How does a binder grip a surface where oily side chains lie interspersed with charges? The site on this DUF1905 domain-containing protein offers exposed aromatic rings, methionines and prolines across its strands and loops, with aspartates, lysine and arginines among them. A partner has to cover the nonpolar parts while leaving the polar groups either hydrogen-bonded or in water.

The target sequence is: MTHDASARSVDDEDDFEEFTFRARLQSDSDNAGAWTVVVWPGSYELLGSRMPVKVAGTVDDMPVSTSVLPFGDGAHMLPLRADVRRRLAARGTHLGDEVAVRLHRR

The binder is a nanobody, and its starting sequence is: QWQLVESGGGLVQAGGSLRLSCTASGFIDSIFLIGWYRQTAGNEREWVAFITPNGLIRYADSVKGRFTISRDNAKNTVYLQMNSLKPEDTAVYYCAALPKEDIDYVHWGQGTPVTVSS

Residues are numbered sequentially along each chain, without an antibody numbering scheme, and every mutation is in the binder. All structures and changes in binding here are computed predictions, and none has been measured.

## Step 1: T52H

Thr52 in the binder's CDR2 hydrogen-bonds to the target's Asp28, so what happens with a histidine there? T52H is computed to be unfavorable. His52 only grazes the target's Asp28 and Trp35, and the hydrogen bond is gone. Nearby, the binder's Asn54 also loses its contacts with the target's Ser29 and Ala34. The larger ring probably cannot place a donor where the threonine hydroxyl sits.

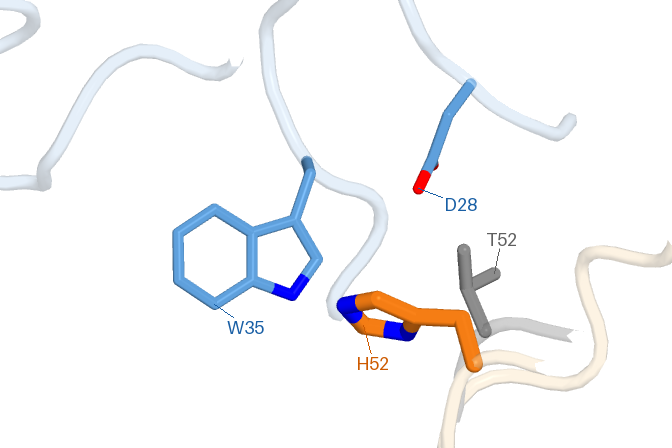
T52H is shown beside the target's Asp28 and Trp35, with the old side chain in gray, the new one in orange and target residues in blue. Throughout, dashed lines are the polar contacts of just the one model drawn; the text counts only contacts that most of the models share.

## Step 2: P53S

Does it matter what sits at CDR2 position 53, where proline has no lasting contact with the target? With P53S the modelled interaction gets stronger, and the mutation is carried forward. Serine makes no lasting contact either. Over in CDR3, however, the binder's Asp104 gains packing against the target's Thr66 and hydrogen bonds to its Ser67, while some packing elsewhere is lost. Releasing proline's backbone constraint may let the binder settle differently, though that explanation is indirect.

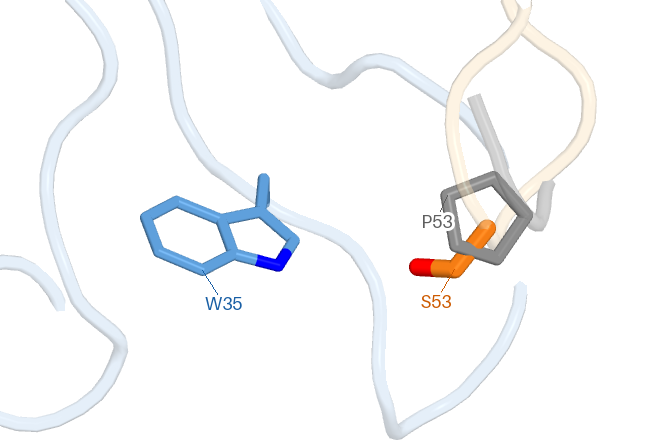
P53S is shown with the target's Trp35.

## Step 3: F50I

Can isoleucine stand in for the aromatic Phe50 of CDR2? F50I is computed to be strongly unfavorable against the best design so far. Phenylalanine lies against both Phe71 and Met77 of the target, whereas isoleucine reaches only Phe71. The hydrogen bond from the binder's Thr52 to the target's Asp28 also goes, along with some contacts of the binder's Asp104. A shorter, branched side chain seems unable to span this patch.

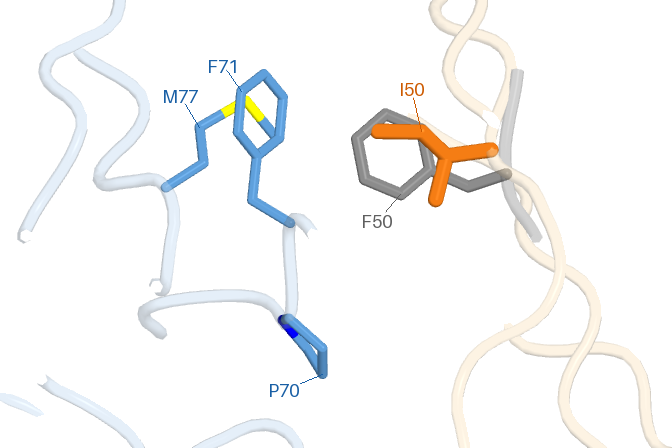
F50I is shown with the target's Pro70, Phe71 and Met77.

## Step 4: N54P

What does a rigid proline do at CDR2 position 54? N54P leaves the modelled interaction about the same and is not kept. Asparagine's hydrogen bond to the backbone of the target's Gly33 gives way to packing against Asp28, Gly33, Ala34 and Trp35, plus a backbone hydrogen bond to Asn31, all on the target. Touching more residues need not mean stronger predicted binding.

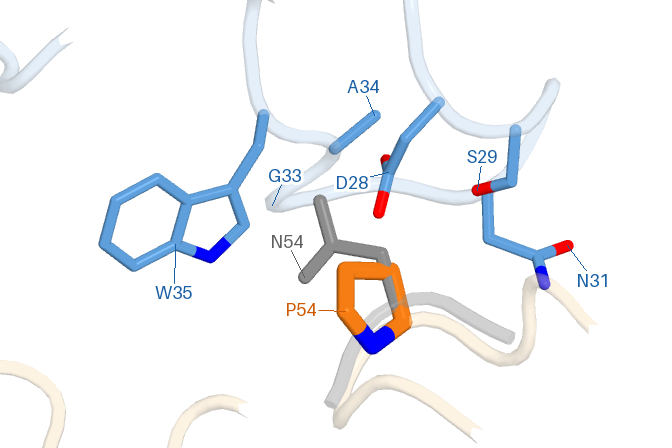
N54P is shown beside the target's Asp28, Asn31, Gly33, Ala34 and Trp35.

## Step 5: L56R

Leu56 in CDR2 rests against the target's acidic Asp28, so how does arginine fare in its place? L56R makes the modelled interaction much weaker. One might expect a salt bridge, but the prediction gives no reliable placement, so there are no new contacts to explain the result. An opposite charge nearby is no guarantee of a useful pair.

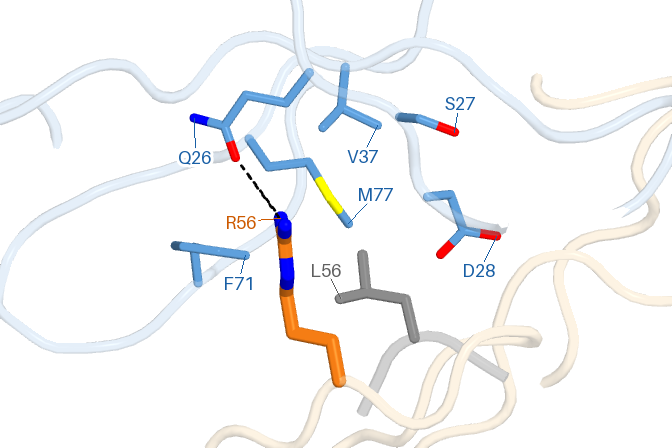
L56R is shown with target residues including Asp28, Val37, Phe71 and Met77.

## Step 6: F32V

What follows when Phe32 in CDR1 shrinks to valine? F32V is computed to be highly unfavorable. The phenyl ring touches the target's Trp35, Met77 and Pro79, and valine retains only Trp35. Although still hydrophobic, it probably leaves much of this nonpolar surface uncovered.

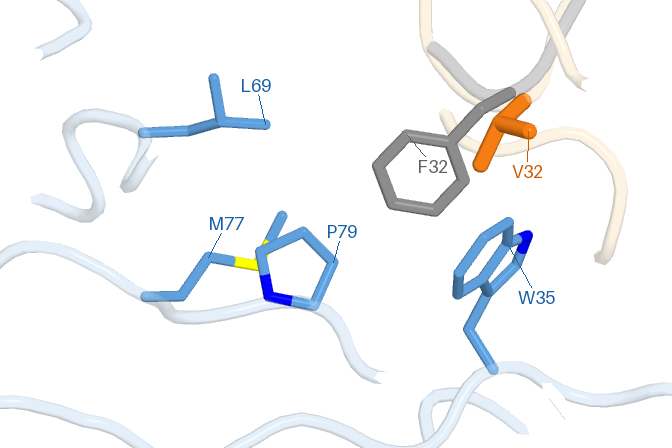
F32V is shown with the target's Trp35, Leu69, Met77 and Pro79.

## Step 7: F50M

How does methionine compare with the binder's Phe50? F50M is computed to be roughly neutral, so phenylalanine stays. Methionine touches both Phe71 and Met77 of the target, as the ring does. Set beside the isoleucine result, this suggests that the position needs nonpolar reach more than aromaticity.

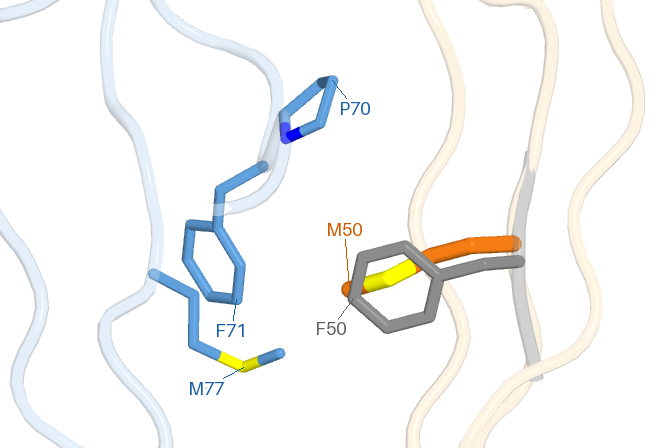
F50M is shown with the target's Pro70, Phe71 and Met77.

## Step 8: R58L

Arg58 in CDR2 lies against the target's Phe71, so would a purely nonpolar residue suit? The modelled interaction gets far weaker with R58L. Besides packing, arginine hydrogen-bonds to the backbone of Phe71 and forms a salt bridge with the target's Asp73. The leucine variant cannot be placed with confidence, so its contacts are unknown, but a hydrocarbon side chain can supply neither polar interaction.

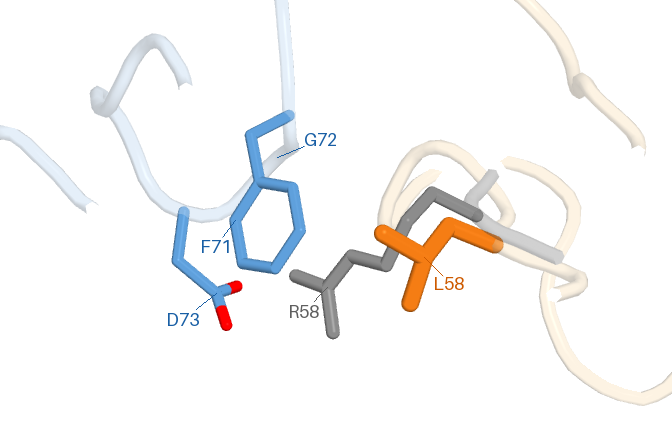
R58L is shown with the target's Phe71, Gly72 and Asp73.

## Step 9: D104L

What happens when the hydrogen-bonding Asp104 of CDR3 becomes leucine? D104L is computed to be favorable and joins P53S in the best design so far. Aspartate packs against the target's Lys54 and Thr66 and hydrogen-bonds to its Ser67. Leucine keeps that packing, adds the target's Arg106, and bonds to Ser67 through its own backbone.

Elsewhere, the binder's Leu33, Tyr37 and Glu101 gain contacts with the target's Leu69, Pro70 and Arg81, respectively, while the binder's Lys64 loses its salt bridge to the target's Asp73. The gain may come from leucine lying along the hydrocarbon stems of lysine and arginine, from the wider adjustment, or from both.

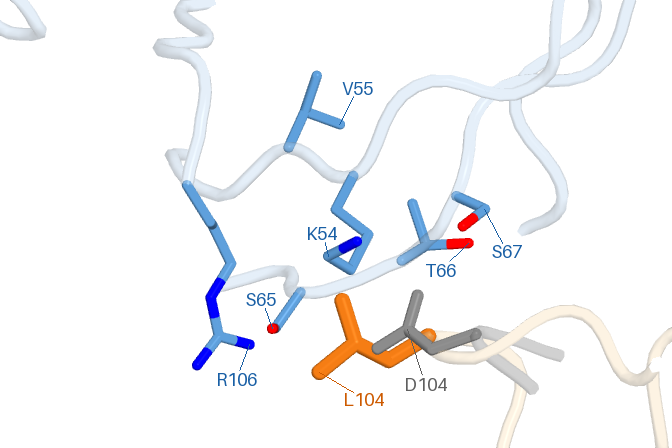
D104L is shown with the target's Lys54, Thr66, Ser67 and Arg106.

## Step 10: N54G

What if CDR2 position 54 has no side chain at all? N54G strengthens the modelled interaction and is carried forward with P53S+D104L. Before the mutation, Asn54 touches the target's Asp28 and Ser29 and hydrogen-bonds to Asp28 and the Gly33 backbone. Glycine simply bonds to Asp28 through its own backbone. The contacts alone do not explain the gain, but glycine may allow a more relaxed turn than either asparagine or proline.

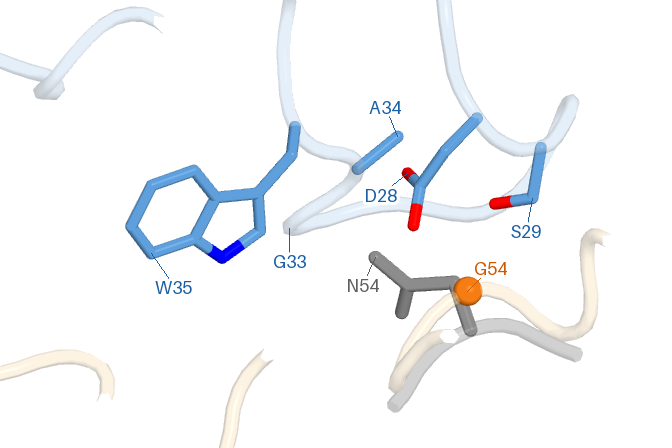
N54G is shown beside the target's Asp28, Ser29, Gly33, Ala34 and Trp35.

## Step 11: T52R

How does a positive charge at binder position 52 compare with a hydroxyl as a partner for the target's Asp28? T52R is computed to be strongly unfavorable. Arginine does form a salt bridge with Asp28, and it touches the target's Val37 and Met77, while the binder's Ile103 loses contact with the target's Pro79. Stripping water from a bulky charged group beside nonpolar residues may cost more than the bridge returns. Histidine and arginine together suggest a position that prefers something small.

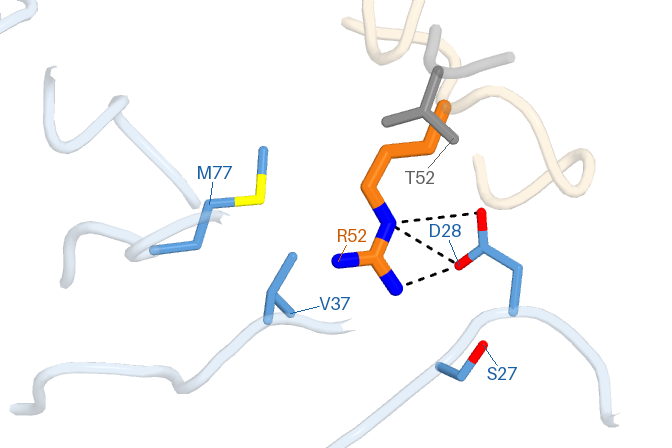
T52R is shown with the target's Ser27, Asp28, Val37 and Met77.

## Step 12: R58E

What does reversing the charge of the binder's Arg58 do? With R58E the modelled interaction gets much weaker. Glutamate still lies against the target's Phe71, but it loses both the hydrogen bond to that backbone and the salt bridge with the target's Asp73, which it may also repel. As with leucine, the likely problem is the absence of a positively charged hydrogen-bond donor.

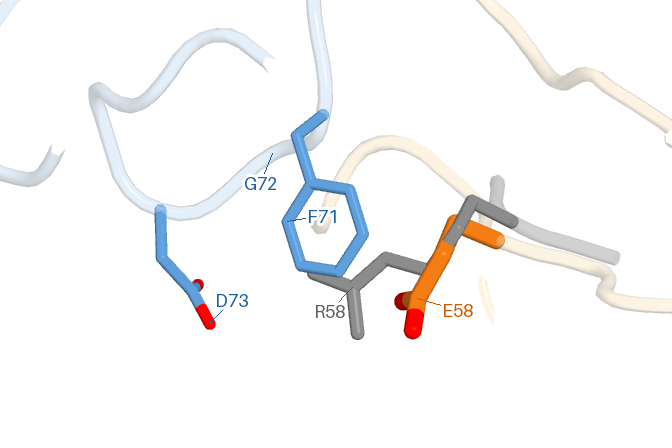
R58E is shown with the target's Phe71, Gly72 and Asp73.

## Step 13: F32H

Can a polar ring do the job of the binder's Phe32? F32H is computed to be unfavorable by a wide margin. Histidine touches and hydrogen-bonds to the target's Trp35 but lets go of its Met77 and Pro79. Packing around the target's Leu69 rearranges, and the binder's Arg58 loses its hydrogen bond and salt bridge. Valine gives up the same Met77 and Pro79 contacts, which suggests that this spot needs both size and nonpolar character.

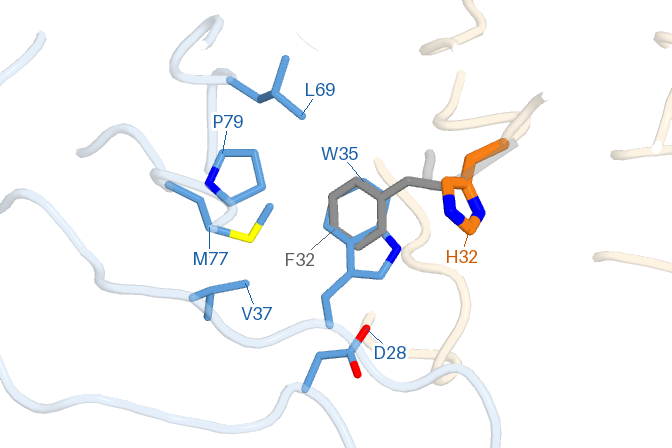
F32H is shown with target residues including Trp35, Leu69, Met77 and Pro79.

## Step 14: L104R

How does arginine fare at binder position 104, next to the target's Lys54 and Arg106? L104R makes little difference to the modelled interaction, and leucine stays. Arginine trades packing against the target's Lys54 and Thr66 for Ser65, keeps the backbone hydrogen bond to Ser67, and touches and bonds to Arg106. The like charges bring no evident net penalty, perhaps because their tips can remain in water.

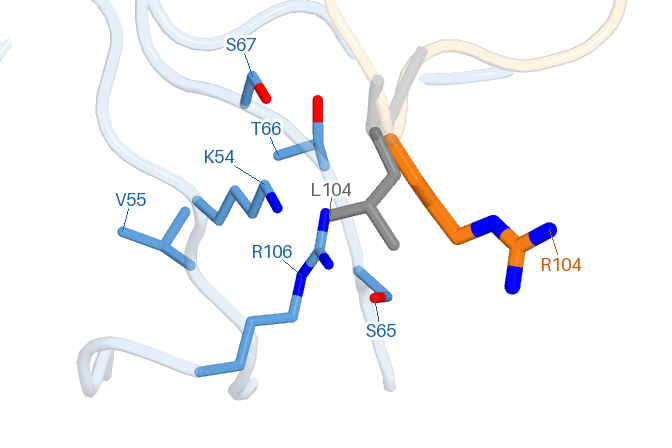
L104R is shown with the target's Lys54, Ser65, Thr66, Ser67 and Arg106.

## Step 15: K100L

Lys100 in CDR3 leans on the target's Trp35, so what does leucine offer there? K100L weakens the modelled interaction. Leucine keeps the tryptophan contact, but the hydrogen bond from this position's backbone to the target's Arg81 disappears. The branched side chain may shift the loop enough to break a bond in which it takes no direct part.

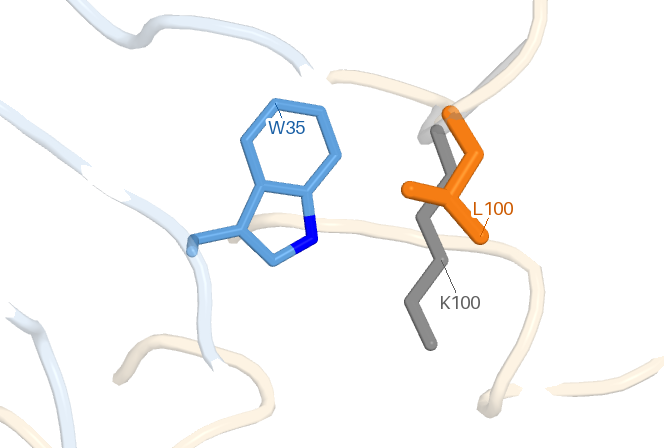
K100L is shown with the target's Trp35.

## Step 16: D102Q

Does the charge on the binder's Asp102 matter near the target's Arg81? D102Q is computed to be about neutral and is not kept. Aspartate and glutamine each only brush Arg81, so this CDR3 side chain seems to contribute little to the interface.

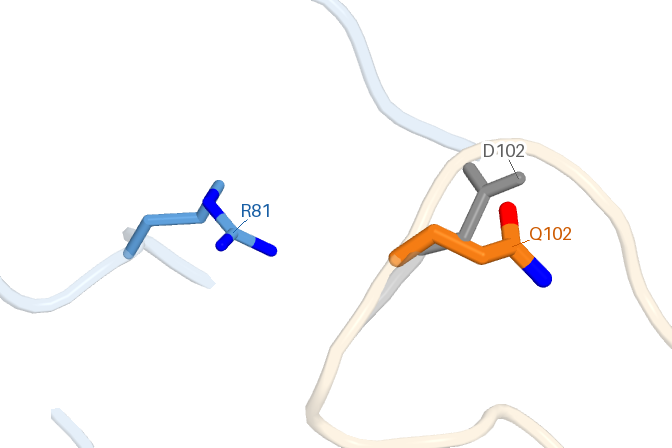
D102Q is shown with the target's Arg81.

## Step 17: E101R

What about reversing the charge next door, at the binder's Glu101? The modelled interaction is essentially unchanged by E101R, and glutamate stays. Both residues hydrogen-bond to the target's Arg81 through their backbone, which probably explains why the side chain's charge counts for so little.

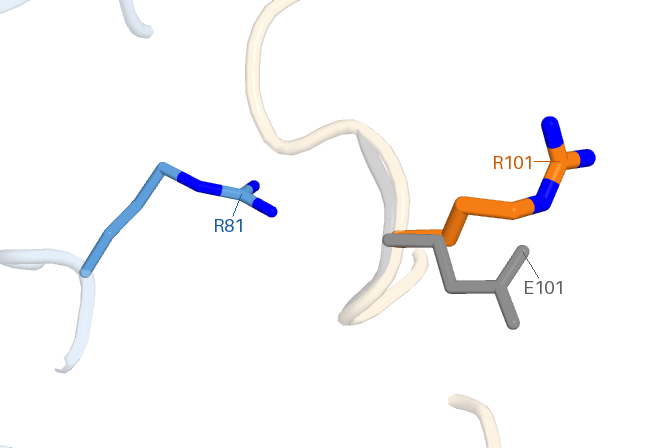
E101R is shown with the target's Arg81.

## Step 18: I103L

Ile103 in CDR3 touches the target's Trp35, Thr66, Pro79 and Arg81, so does moving its branch point matter? I103L is computed to have little effect and is not kept. Leucine loses Arg81 but preserves the other packing and the backbone hydrogen bonds to the target's Thr66 and Ser67. Either isomer appears able to hold the loop against that strand.

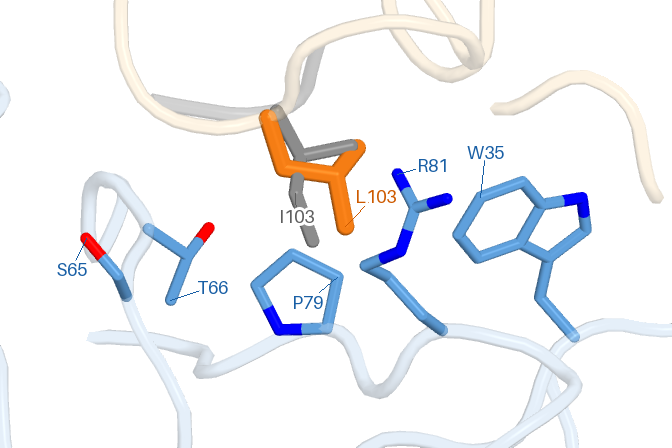
I103L is shown with the target's Trp35, Thr66, Pro79 and Arg81.

## Step 19: L104E

How does glutamate compare with the binder's Leu104? L104E leaves the modelled interaction about where it is, so leucine remains. Glutamate gives up packing against the target's Lys54 and Thr66, but it forms a salt bridge with Arg106, hydrogen-bonds to Ser65 and keeps the backbone bond to Ser67. Leucine, arginine and glutamate fare alike and share that backbone bond and a contact with Arg106. The advantage of leucine over aspartate may therefore reflect reach and backbone placement more than hydrophobicity.

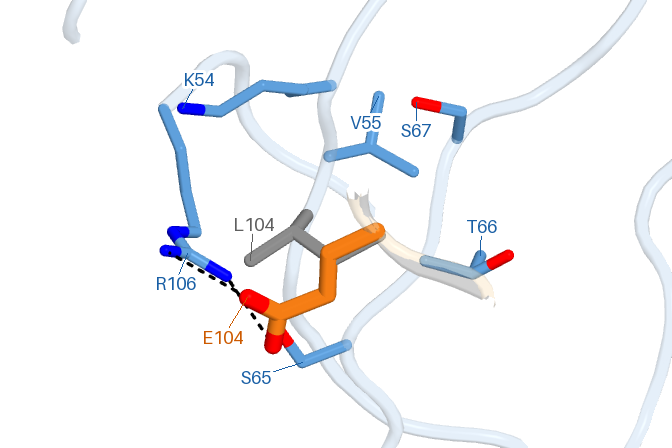
L104E is shown with the target's Lys54, Ser65, Thr66, Ser67 and Arg106.

## The design and the site

The best design overall carries P53S+N54G+D104L. Its modelled interaction is much stronger than that of the start, and its interface is predicted with confidence.

Its sequence is: QWQLVESGGGLVQAGGSLRLSCTASGFIDSIFLIGWYRQTAGNEREWVAFITSGGLIRYADSVKGRFTISRDNAKNTVYLQMNSLKPEDTAVYYCAALPKEDILYVHWGQGTPVTVSS

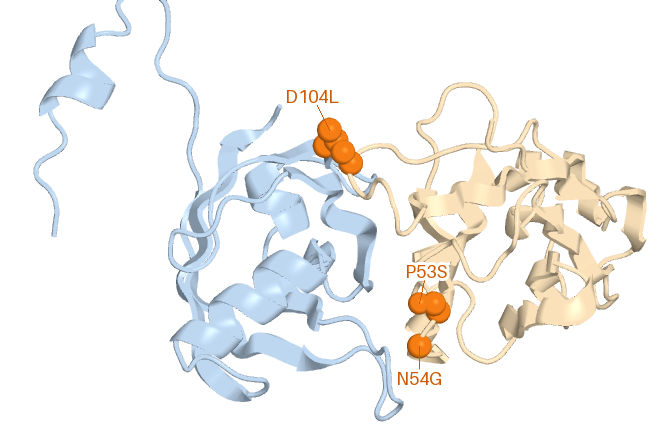
The whole final complex is shown with the target in pale blue, the binder in pale orange and the side chains that differ from the start as orange spheres.

So what does this target want from a binder? The predictions favor large nonpolar side chains over its hydrophobic patch. That means phenylalanine at binder position 32, against the target's Trp35, Met77 and Pro79, and phenylalanine or methionine at 50, spanning the target's Phe71 and Met77. The binder's framework residues Tyr37, Arg45, Trp47 and Trp108 cover the target's Met51, Pro52 and Pro70 to Gly72, although no step tests them.

In CDR2, the predictions favor a small hydrogen-bonding threonine at 52 and leucine at 56 beside the target's Asp28, serine and glycine at 53 and 54, and arginine at 58 to engage the target's Asp73 and Phe71 backbone. In CDR3, they favor backbone hydrogen bonds to the target's Thr66, Ser67 and Arg81, with lysine at 100, isoleucine or leucine at 103, and leucine, arginine or glutamate at 104. Charge seems to matter little at 101, 102 and 104.

The predictions disfavor a smaller or more polar residue at binder position 32, a short branched one at 50, bulk at 52, leucine at 100 and loss of the arginine at 58. They also weigh heavily against arginine at 52 or 56, however inviting the target's Asp28 looks.